Biochemist: What is the target, and where does the binder sit?

Structural biologist: It is an EthD domain-containing protein from Monosporascus. The binder, a nanobody, covers a site made of helices and strands. All structures and outcomes here come from computation, not experiment.

Biochemist: The target sequence is: MPATLVLAYPRGSNLDLTYYIDKHLPIALPALTRAGLVSWRVSKAAPGRDGQPASHEVFVFFEFEGVEQIARIAAPENAKANKDASEDLPNYSRLPPISWVVEETASAKLWTDVADCPRTGKEGRGRG

The starting nanobody is: QVQLVESGGGLVQPGGSLRLSCAASGSGLGFLLMGWYRQAPGEQRESVASMFINGLTKYADSVKGRFTISRDNAKNTVALQMNSLKPEDTAVYYCHAINSLRFPFKEYWGQGTQVTVSS

The predicted pose of the binder on its target:
Amino acid sequence: MPATLVLAYPRGSNLDLTYYIDKHLPIALPALTRAGLVSWRVSKAAPGRDGQPASHEVFVFFEFEGVEQIARIAAPENAKANKDASEDLPNYSRLPPISWVVEETASAKLWTDVADCPRTGKEGRGRG
Amino acid sequence: QVQLVESGGGLVQPGGSLRLSCAASGSGLGFLLMGWYRQAPGEQRESVASMFINGLTKYADSVKGRFTISRDNAKNTVALQMNSLKPEDTAVYYCHAINSLRFPFKEYWGQGTQVTVSS
């Protein structure tokens, strides 16, 4: 079952996005890749309700084939990369992230092109 | 901060059974993985049994069919039922956990409990 490691950096982190993407990810990705990373996304939070600052400012999503692969991040072969990533934190954030491991229980691919119209559609998955 | 405390070790005859227990205490007890390692004198520490947050279990080939890992989430406890014990199962058994609330993940180890299988 596909699983995601979700990181959320709280308000007050003042996360340096340019550094994170250009410098930090190259330090962190080797351990994630050895564990079986499929894809990643970095997202900025929109303002909270009523225009208040959001409780977390940046979200990072690391997609894996399952929780077993996520657990491999802690494997001894990744010890140096994990140590280097941990020590790099002060260079891009004032606060550590909170993390979650979530499993995909349902998903759908919405409309694709003409194939999803009420006609002879093809491979379209948006109707799933 | 998480602390792991093992119990249930001891001396047992070949063919006997023991049940190890590991209680986790502390704040924020959400574990990606809880399990058991063992180390015999002069050998490397090896994984024995693991249970992932989704209930998936894994066992070392040498213990499959004899050992069963189980979890009590209400008490934050993981147990290892060891049946049909053999002299080669003699080792110090360590509780191991990976906490998923922080990244990089934090590993925790118990102090170990001795299991001795001997006539």
């Amino acid at each position: 079952m596909p699983a995601t490691l979700v990181l959320a950096y709280p308000r007050g982190s003042n996360l340096d996005l340019t550094y994170y993407i250009d410098k930090h990810l190259p330090i962190a990705l080797p351990a994630l890749t050895r564990a079986g990373l499929v894809s990643w996304r970095v997202s900025k939070a929109a303002p909270g309700r009523d225009g208040q600052p959001a409780s977390h400012e940046v979200f990072v999503f690391f997609e894996f084939e399952g929780v077993e692969q996520i657990a491999r991040i802690a494997a001894p072969e990744n010890a140096k990369a994990n140590k280097d990533a941990s020590e790099d934190l002060p260079n891009y954030s004032r606060l550590p992230p909170i993390s979650w491991v979530v499993e995909e229980t349902a998903s759908a691919k919405l409309w694709t092109d003409v194939a999803d119209c009420p006609r002879t559609g093809k491979e379209g998955r948006g109707r799933g | 901060q998480v602390q792991l405390v093992e119990s249930g070790g001891g001396l047992v005859q070949p063919g006997g059974s023991l049940r190890l227990s590991c209680a986790a205490s502390g704040s924020g007890l959400g574990f990606l993985l809880m399990g058991w390692y063992r180390q015999a004198p002069g050998e490397q520490r090896e994984s024995v049994a693991s249970m992932f947050i989704n209930g998936l279990t894994k066992y070392a080939d040498s213990v499959k069919g004899r050992f069963t890992i189980s979890r009590d989430n209400a008490k934050n406890t993981v147990a290892l039922q060891m049946n049909s014990l053999k002299p080669e199962d003699t080792a110090v058994y360590y509780c191991h956990a990976i906490n998923s609330l922080r990244f990089p993940f934090k590993e925790y180890w118990g102090q170990g409990t001795q299991v001795t299988v001997s006539s």

Numbering is sequential along each chain, not by an antibody scheme. What touches what?

Structural biologist: CDR1 and CDR2 meet the target's helix around V67 to A71, plus its V101 and E103. CDR3 hydrogen-bonds to target strand residue S99 and packs against target L5, L7, I70 and I73.

Biochemist: The first round is L101→I/F105→D in CDR3. L101 pairs backbones with target S99, and F105 packs against target L5, I70 and I73. Is that favourable?

Structural biologist: No, it is predicted to be very unfavourable, with no reliable docking. Aspartate probably suits that greasy patch poorly, though the substitutions aren't separated.

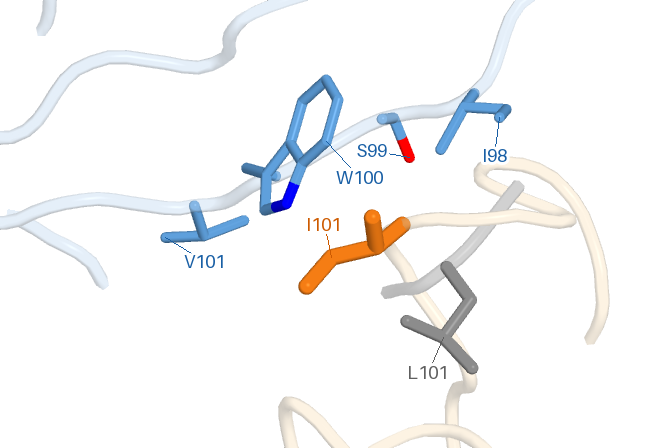
L101→I on the parent's pose near target I98 to V101, with old side chains gray, new ones orange and target residues blue. Dashes in these pictures mark polar contacts in a single prediction; only those that persist from model to model count as bonds in the text.

Biochemist: Next, G28→I/L101→G. G28, in CDR1, has no stable contact, and L101 has that backbone bond. True or false: affinity rises.

Structural biologist: False; predicted affinity stays about level. I28 makes no lasting contact, and G101 still bonds to target S99, suggesting that the leucine side chain is dispensable.

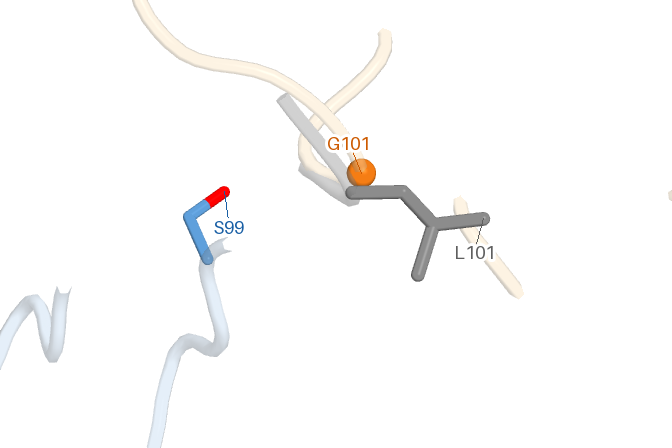
L101→G beside target S99.

Biochemist: In CDR2, L56 rests against target E68, and K58 forms a salt bridge with it. Does L56→I/K58→L favour or disfavour binding?

Structural biologist: It strongly disfavours binding in the model, and no dependable pose emerges. Leucine cannot pair with the glutamate's charge, a plausible cause, though branching at 56 may also matter.

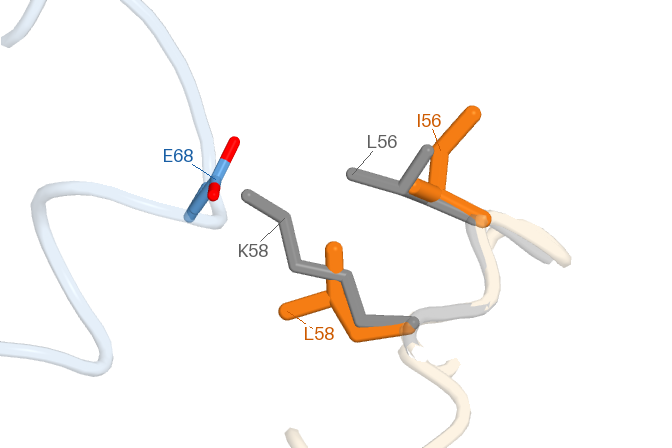
L56→I/K58→L on the parent's pose, beside target E68.

Biochemist: R102 makes a backbone hydrogen bond to target S99, and F105 sits on the hydrophobic patch. What does R102→L/F105→H do to affinity?

Structural biologist: It sharply reduces predicted affinity, leaving the placement uncertain. Histidine keeps a ring but is smaller and more polar, which may suit the patch badly. Losing the arginine could contribute.

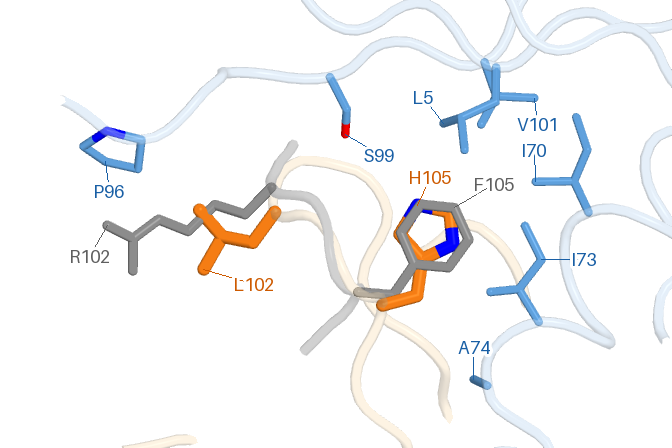
R102→L/F105→H among target L5, I70, I73 and S99.

Biochemist: Now L101→K/E107→Q, in CDR3. L101 bonds to target S99, while E107 only grazes target A74. Does this outperform the parent?

Structural biologist: It is predicted to, and becomes the new parent. K101 keeps the backbone pairing, while Q107 packs on target A74 and hydrogen-bonds to its backbone. An amide can donate a hydrogen bond where a carboxylate cannot, which may help, but neither substitution is tested alone.

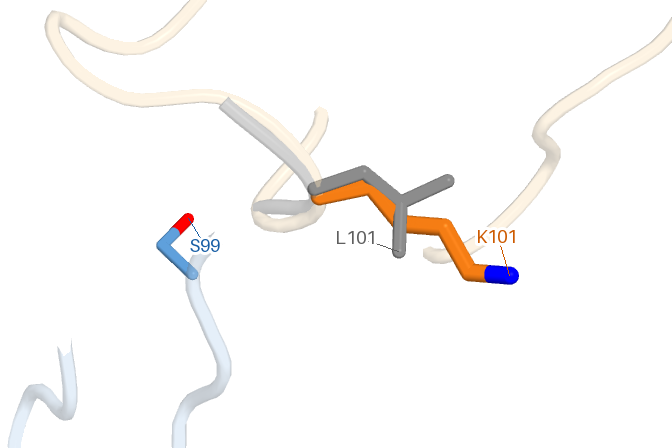
L101→K beside target S99.

Biochemist: The binder's L32, in CDR1, packs against target I70, A71 and V101, and F105 shares I70. With L32→Y/F105→L, would binding remain the same?

Structural biologist: No, predicted binding falls steeply, with no trustworthy pose. Tyrosine may crowd that spot, and leucine may underfill the phenylalanine's place.

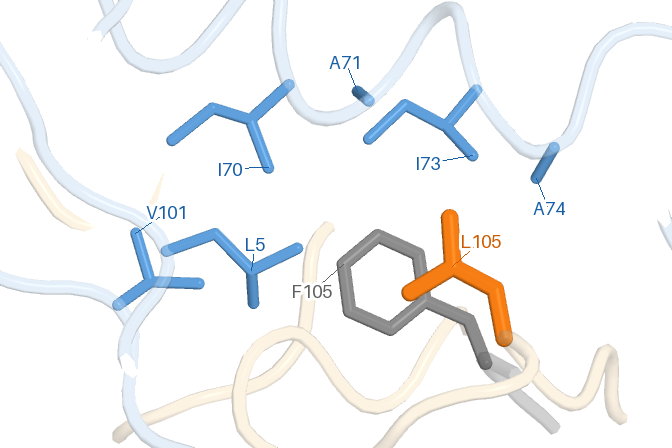
F105→L on the parent's pose, near target L5, I70 and I73.

Biochemist: Is G28→I/N99→D favourable? Neither binder residue, in CDR1 and CDR3 respectively, touches the target consistently.

Structural biologist: Yes, it is computed to be favourable, and both carry forward. Neither new residue makes a stable contact, so contacts don't explain the gain.

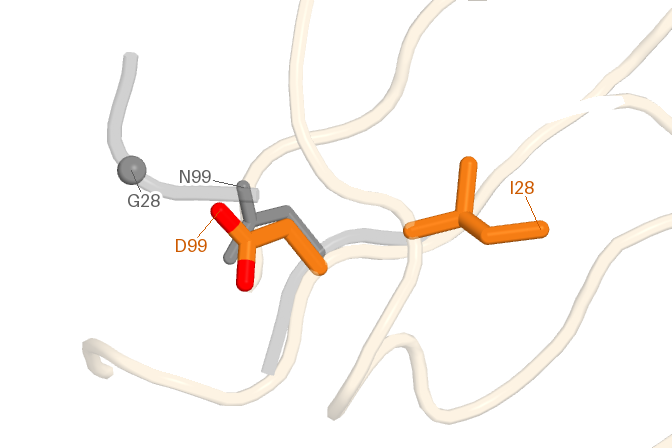
G28→I/N99→D, with the old binder laid onto the new pose and no target residue close enough to draw.

Biochemist: The binder's L32 lies on target I70, A71 and V101, and Q107 holds target A74. True or false: L32→K/Q107→L boosts affinity.

Structural biologist: False; predicted affinity plunges, and the model cannot settle on a pose. Lysine would bring charge to a nonpolar surface, and leucine lacks glutamine's hydrogen-bonding amide. Either could be responsible.

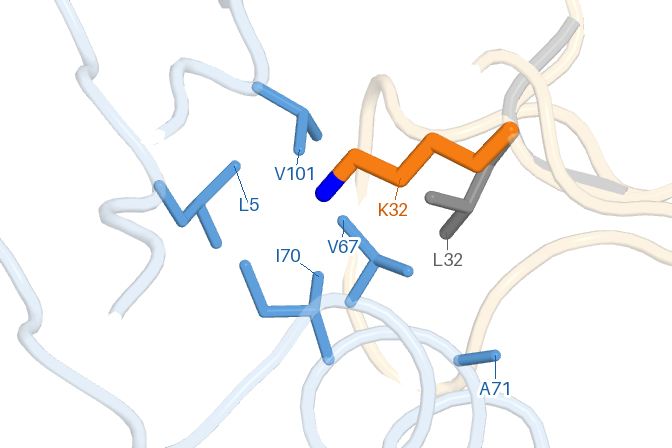
L32→K on the parent's pose, near target I70, A71 and V101.

Biochemist: Comment on L56→F/F103→P. L56 leans on target E68, and F103, in CDR3, packs against target L5, L7 and I73.

Structural biologist: It heavily disfavours predicted binding, with no convincing placement. Proline has little reach and constrains the backbone, so it may leave the patch uncovered. The extra bulk at 56 is another suspect.

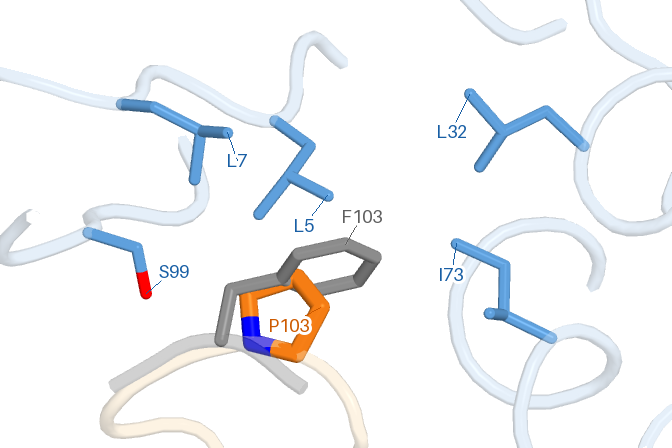
F103→P near target L5, L7 and I73.

Biochemist: What does S100→Q/F105→L do? S100, in CDR3, has a backbone bond to target S99, and F105 covers target L5, I70 and I73.

Structural biologist: It greatly reduces predicted affinity. Q100 keeps its bond, packs on target W100 and V101, and bonds to V101's backbone. F103 gains target L32, and P104 gains target N82. But L105 loses target L5, suggesting that the added contacts cannot make up for the missing ring.

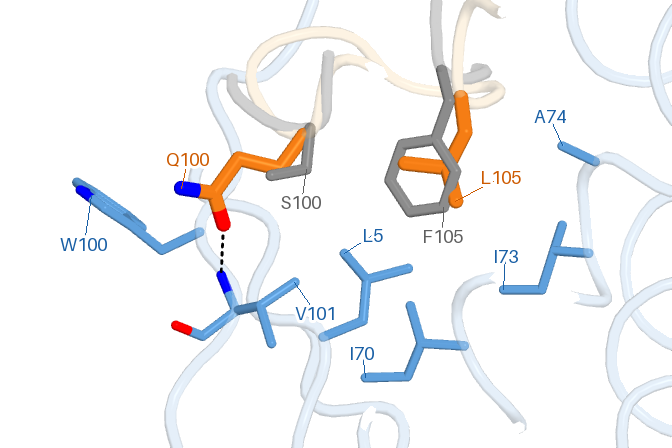
S100→Q/F105→L near target L5, I70, I73, W100 and V101.

Biochemist: L56 packs on target E68, and K101 pairs backbones with target S99. Does L56→R/K101→R outperform the parent?

Structural biologist: No, predicted performance is on par, so the parent stays. R56 merely brushes target M1 and E103, and R101 brushes target I98 and S99. The contacts don't explain why these looser touches cost so little.

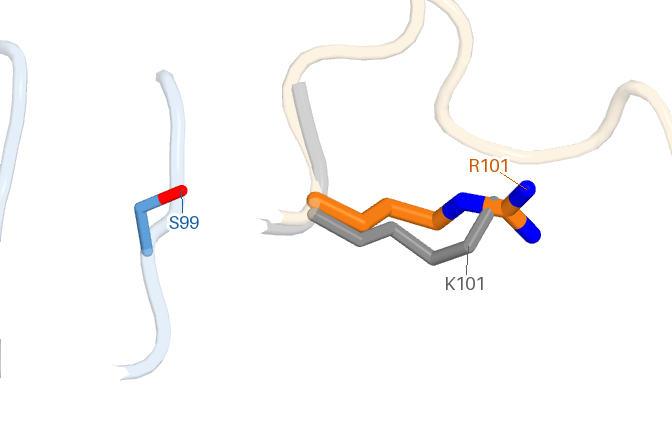
K101→R beside target S99.

Biochemist: S100 bonds to target S99, and F103 touches target L5, L7 and I73. With S100→P/F103→L, would binding remain the same?

Structural biologist: No, it is predicted to increase, making this the parent. P100 keeps the bond and adds packing on target V101, while L103 retains only target L7. R102 trades target S99 for the backbone of target P97, and F105 gains target A74. Proline may stiffen the loop while the smaller leucine lets it settle.

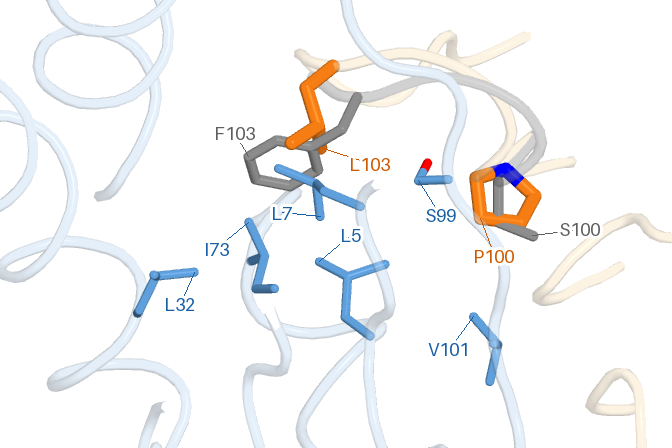
S100→P/F103→L near target L5, L7, I73, S99 and V101.

Biochemist: In this parent, K101 packs on target I98 and bonds to target S99, while P104, also in CDR3, rests on target S86. Is K101→H/P104→M favourable?

Structural biologist: No, it is modelled as very unfavourable. M104 touches target N82, K83 and S86, but H101 hardly reaches target S99. R102 loses its bond to target P97, and L103 moves from target L7 to P97. Removing the proline may let the loop slip.

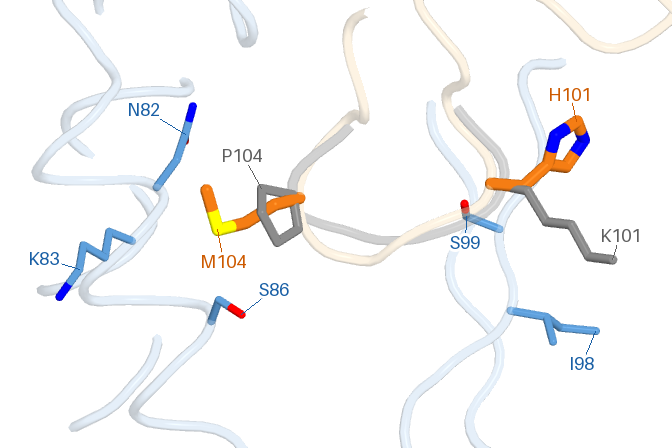
K101→H/P104→M near target N82, K83, S86, I98 and S99.

Biochemist: K58 packs against and salt-bridges target E68, though it lies near target R72's like charge. L103 touches target L7. True or false: K58→L/L103→F boosts affinity.

Structural biologist: False; predicted affinity goes down. L58 scarcely contacts target E68. F103 regains target L5 and I73, but R102 loses target P97 and F105 loses target A74. Both the missing salt bridge and the shifted loop could count.

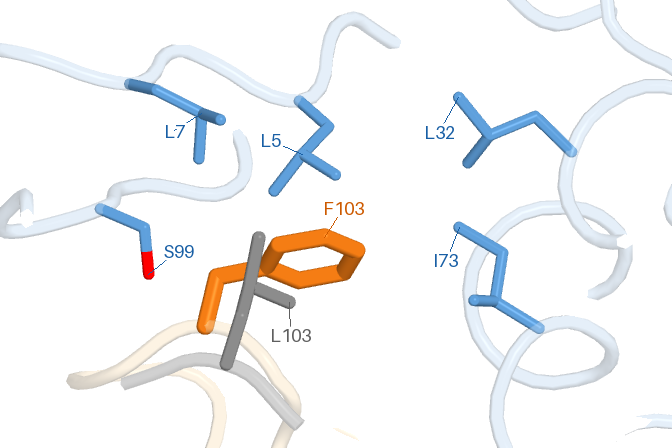
L103→F near target L5, L7 and I73.

Biochemist: R102 bonds to the backbone of target P97, and P104 sits on target S86. Does R102→W/P104→K favour binding?

Structural biologist: It markedly disfavours predicted binding. W102 packs on target L89 and P97 and bonds to target S99, K104 still touches target S86, and the binder's I98 gains target A74. However, K101 loses its bonds to target S99. The bulky tryptophan or the missing proline may distort the loop.

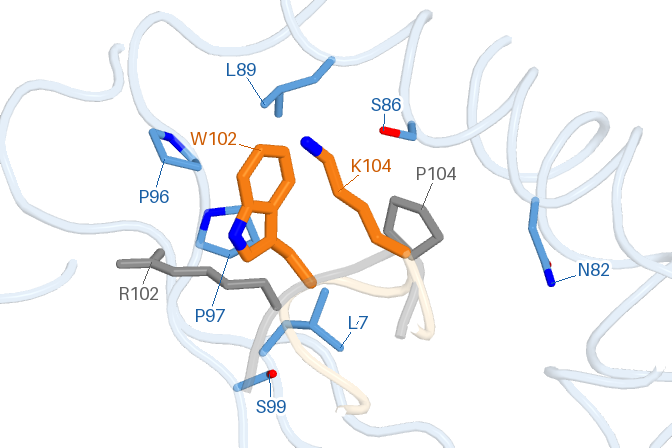
R102→W/P104→K near target S86, L89, P97 and S99.

Biochemist: Which design is best overall?

Structural biologist: The one carrying G28→I/N99→D/S100→P/L101→K/F103→L/E107→Q. It is predicted to bind far better than the start, with a confidently modelled interface.

Its sequence is: QVQLVESGGGLVQPGGSLRLSCAASGSILGFLLMGWYRQAPGEQRESVASMFINGLTKYADSVKGRFTISRDNAKNTVALQMNSLKPEDTAVYYCHAIDPKRLPFKQYWGQGTQVTVSS

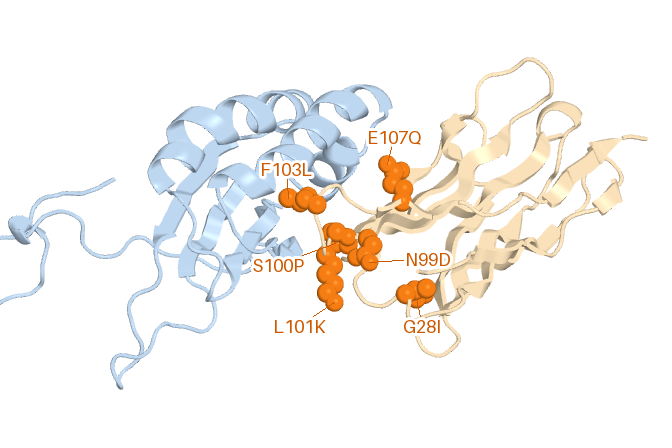
The final complex, with the target pale blue, the binder pale orange and side chains that differ from the start as orange spheres.

Biochemist: So what does this target want?

Structural biologist: The predictions favour hydrophobic cover ringed by polar contacts. Binder F105 covers target L5, I70, I73 and A74, binder L32 covers target I70, A71 and V101, and F52 lies along the target's helix. K58 supplies positive charge for target E68, and N54 hydrogen-bonds to target E103.

In CDR3, they favour backbone bonds to target S99, proline at 100 together with leucine at 103, arginine at 102, proline at 104, and glutamine at 107 reaching target A74. Position 101 accepts several side chains.

Avoid smaller or polar residues at 105, bulk or charge at 32, proline at 103, and losing K58, R102 or P104. Because substitutions come in pairs, each of these single-position preferences remains an inference.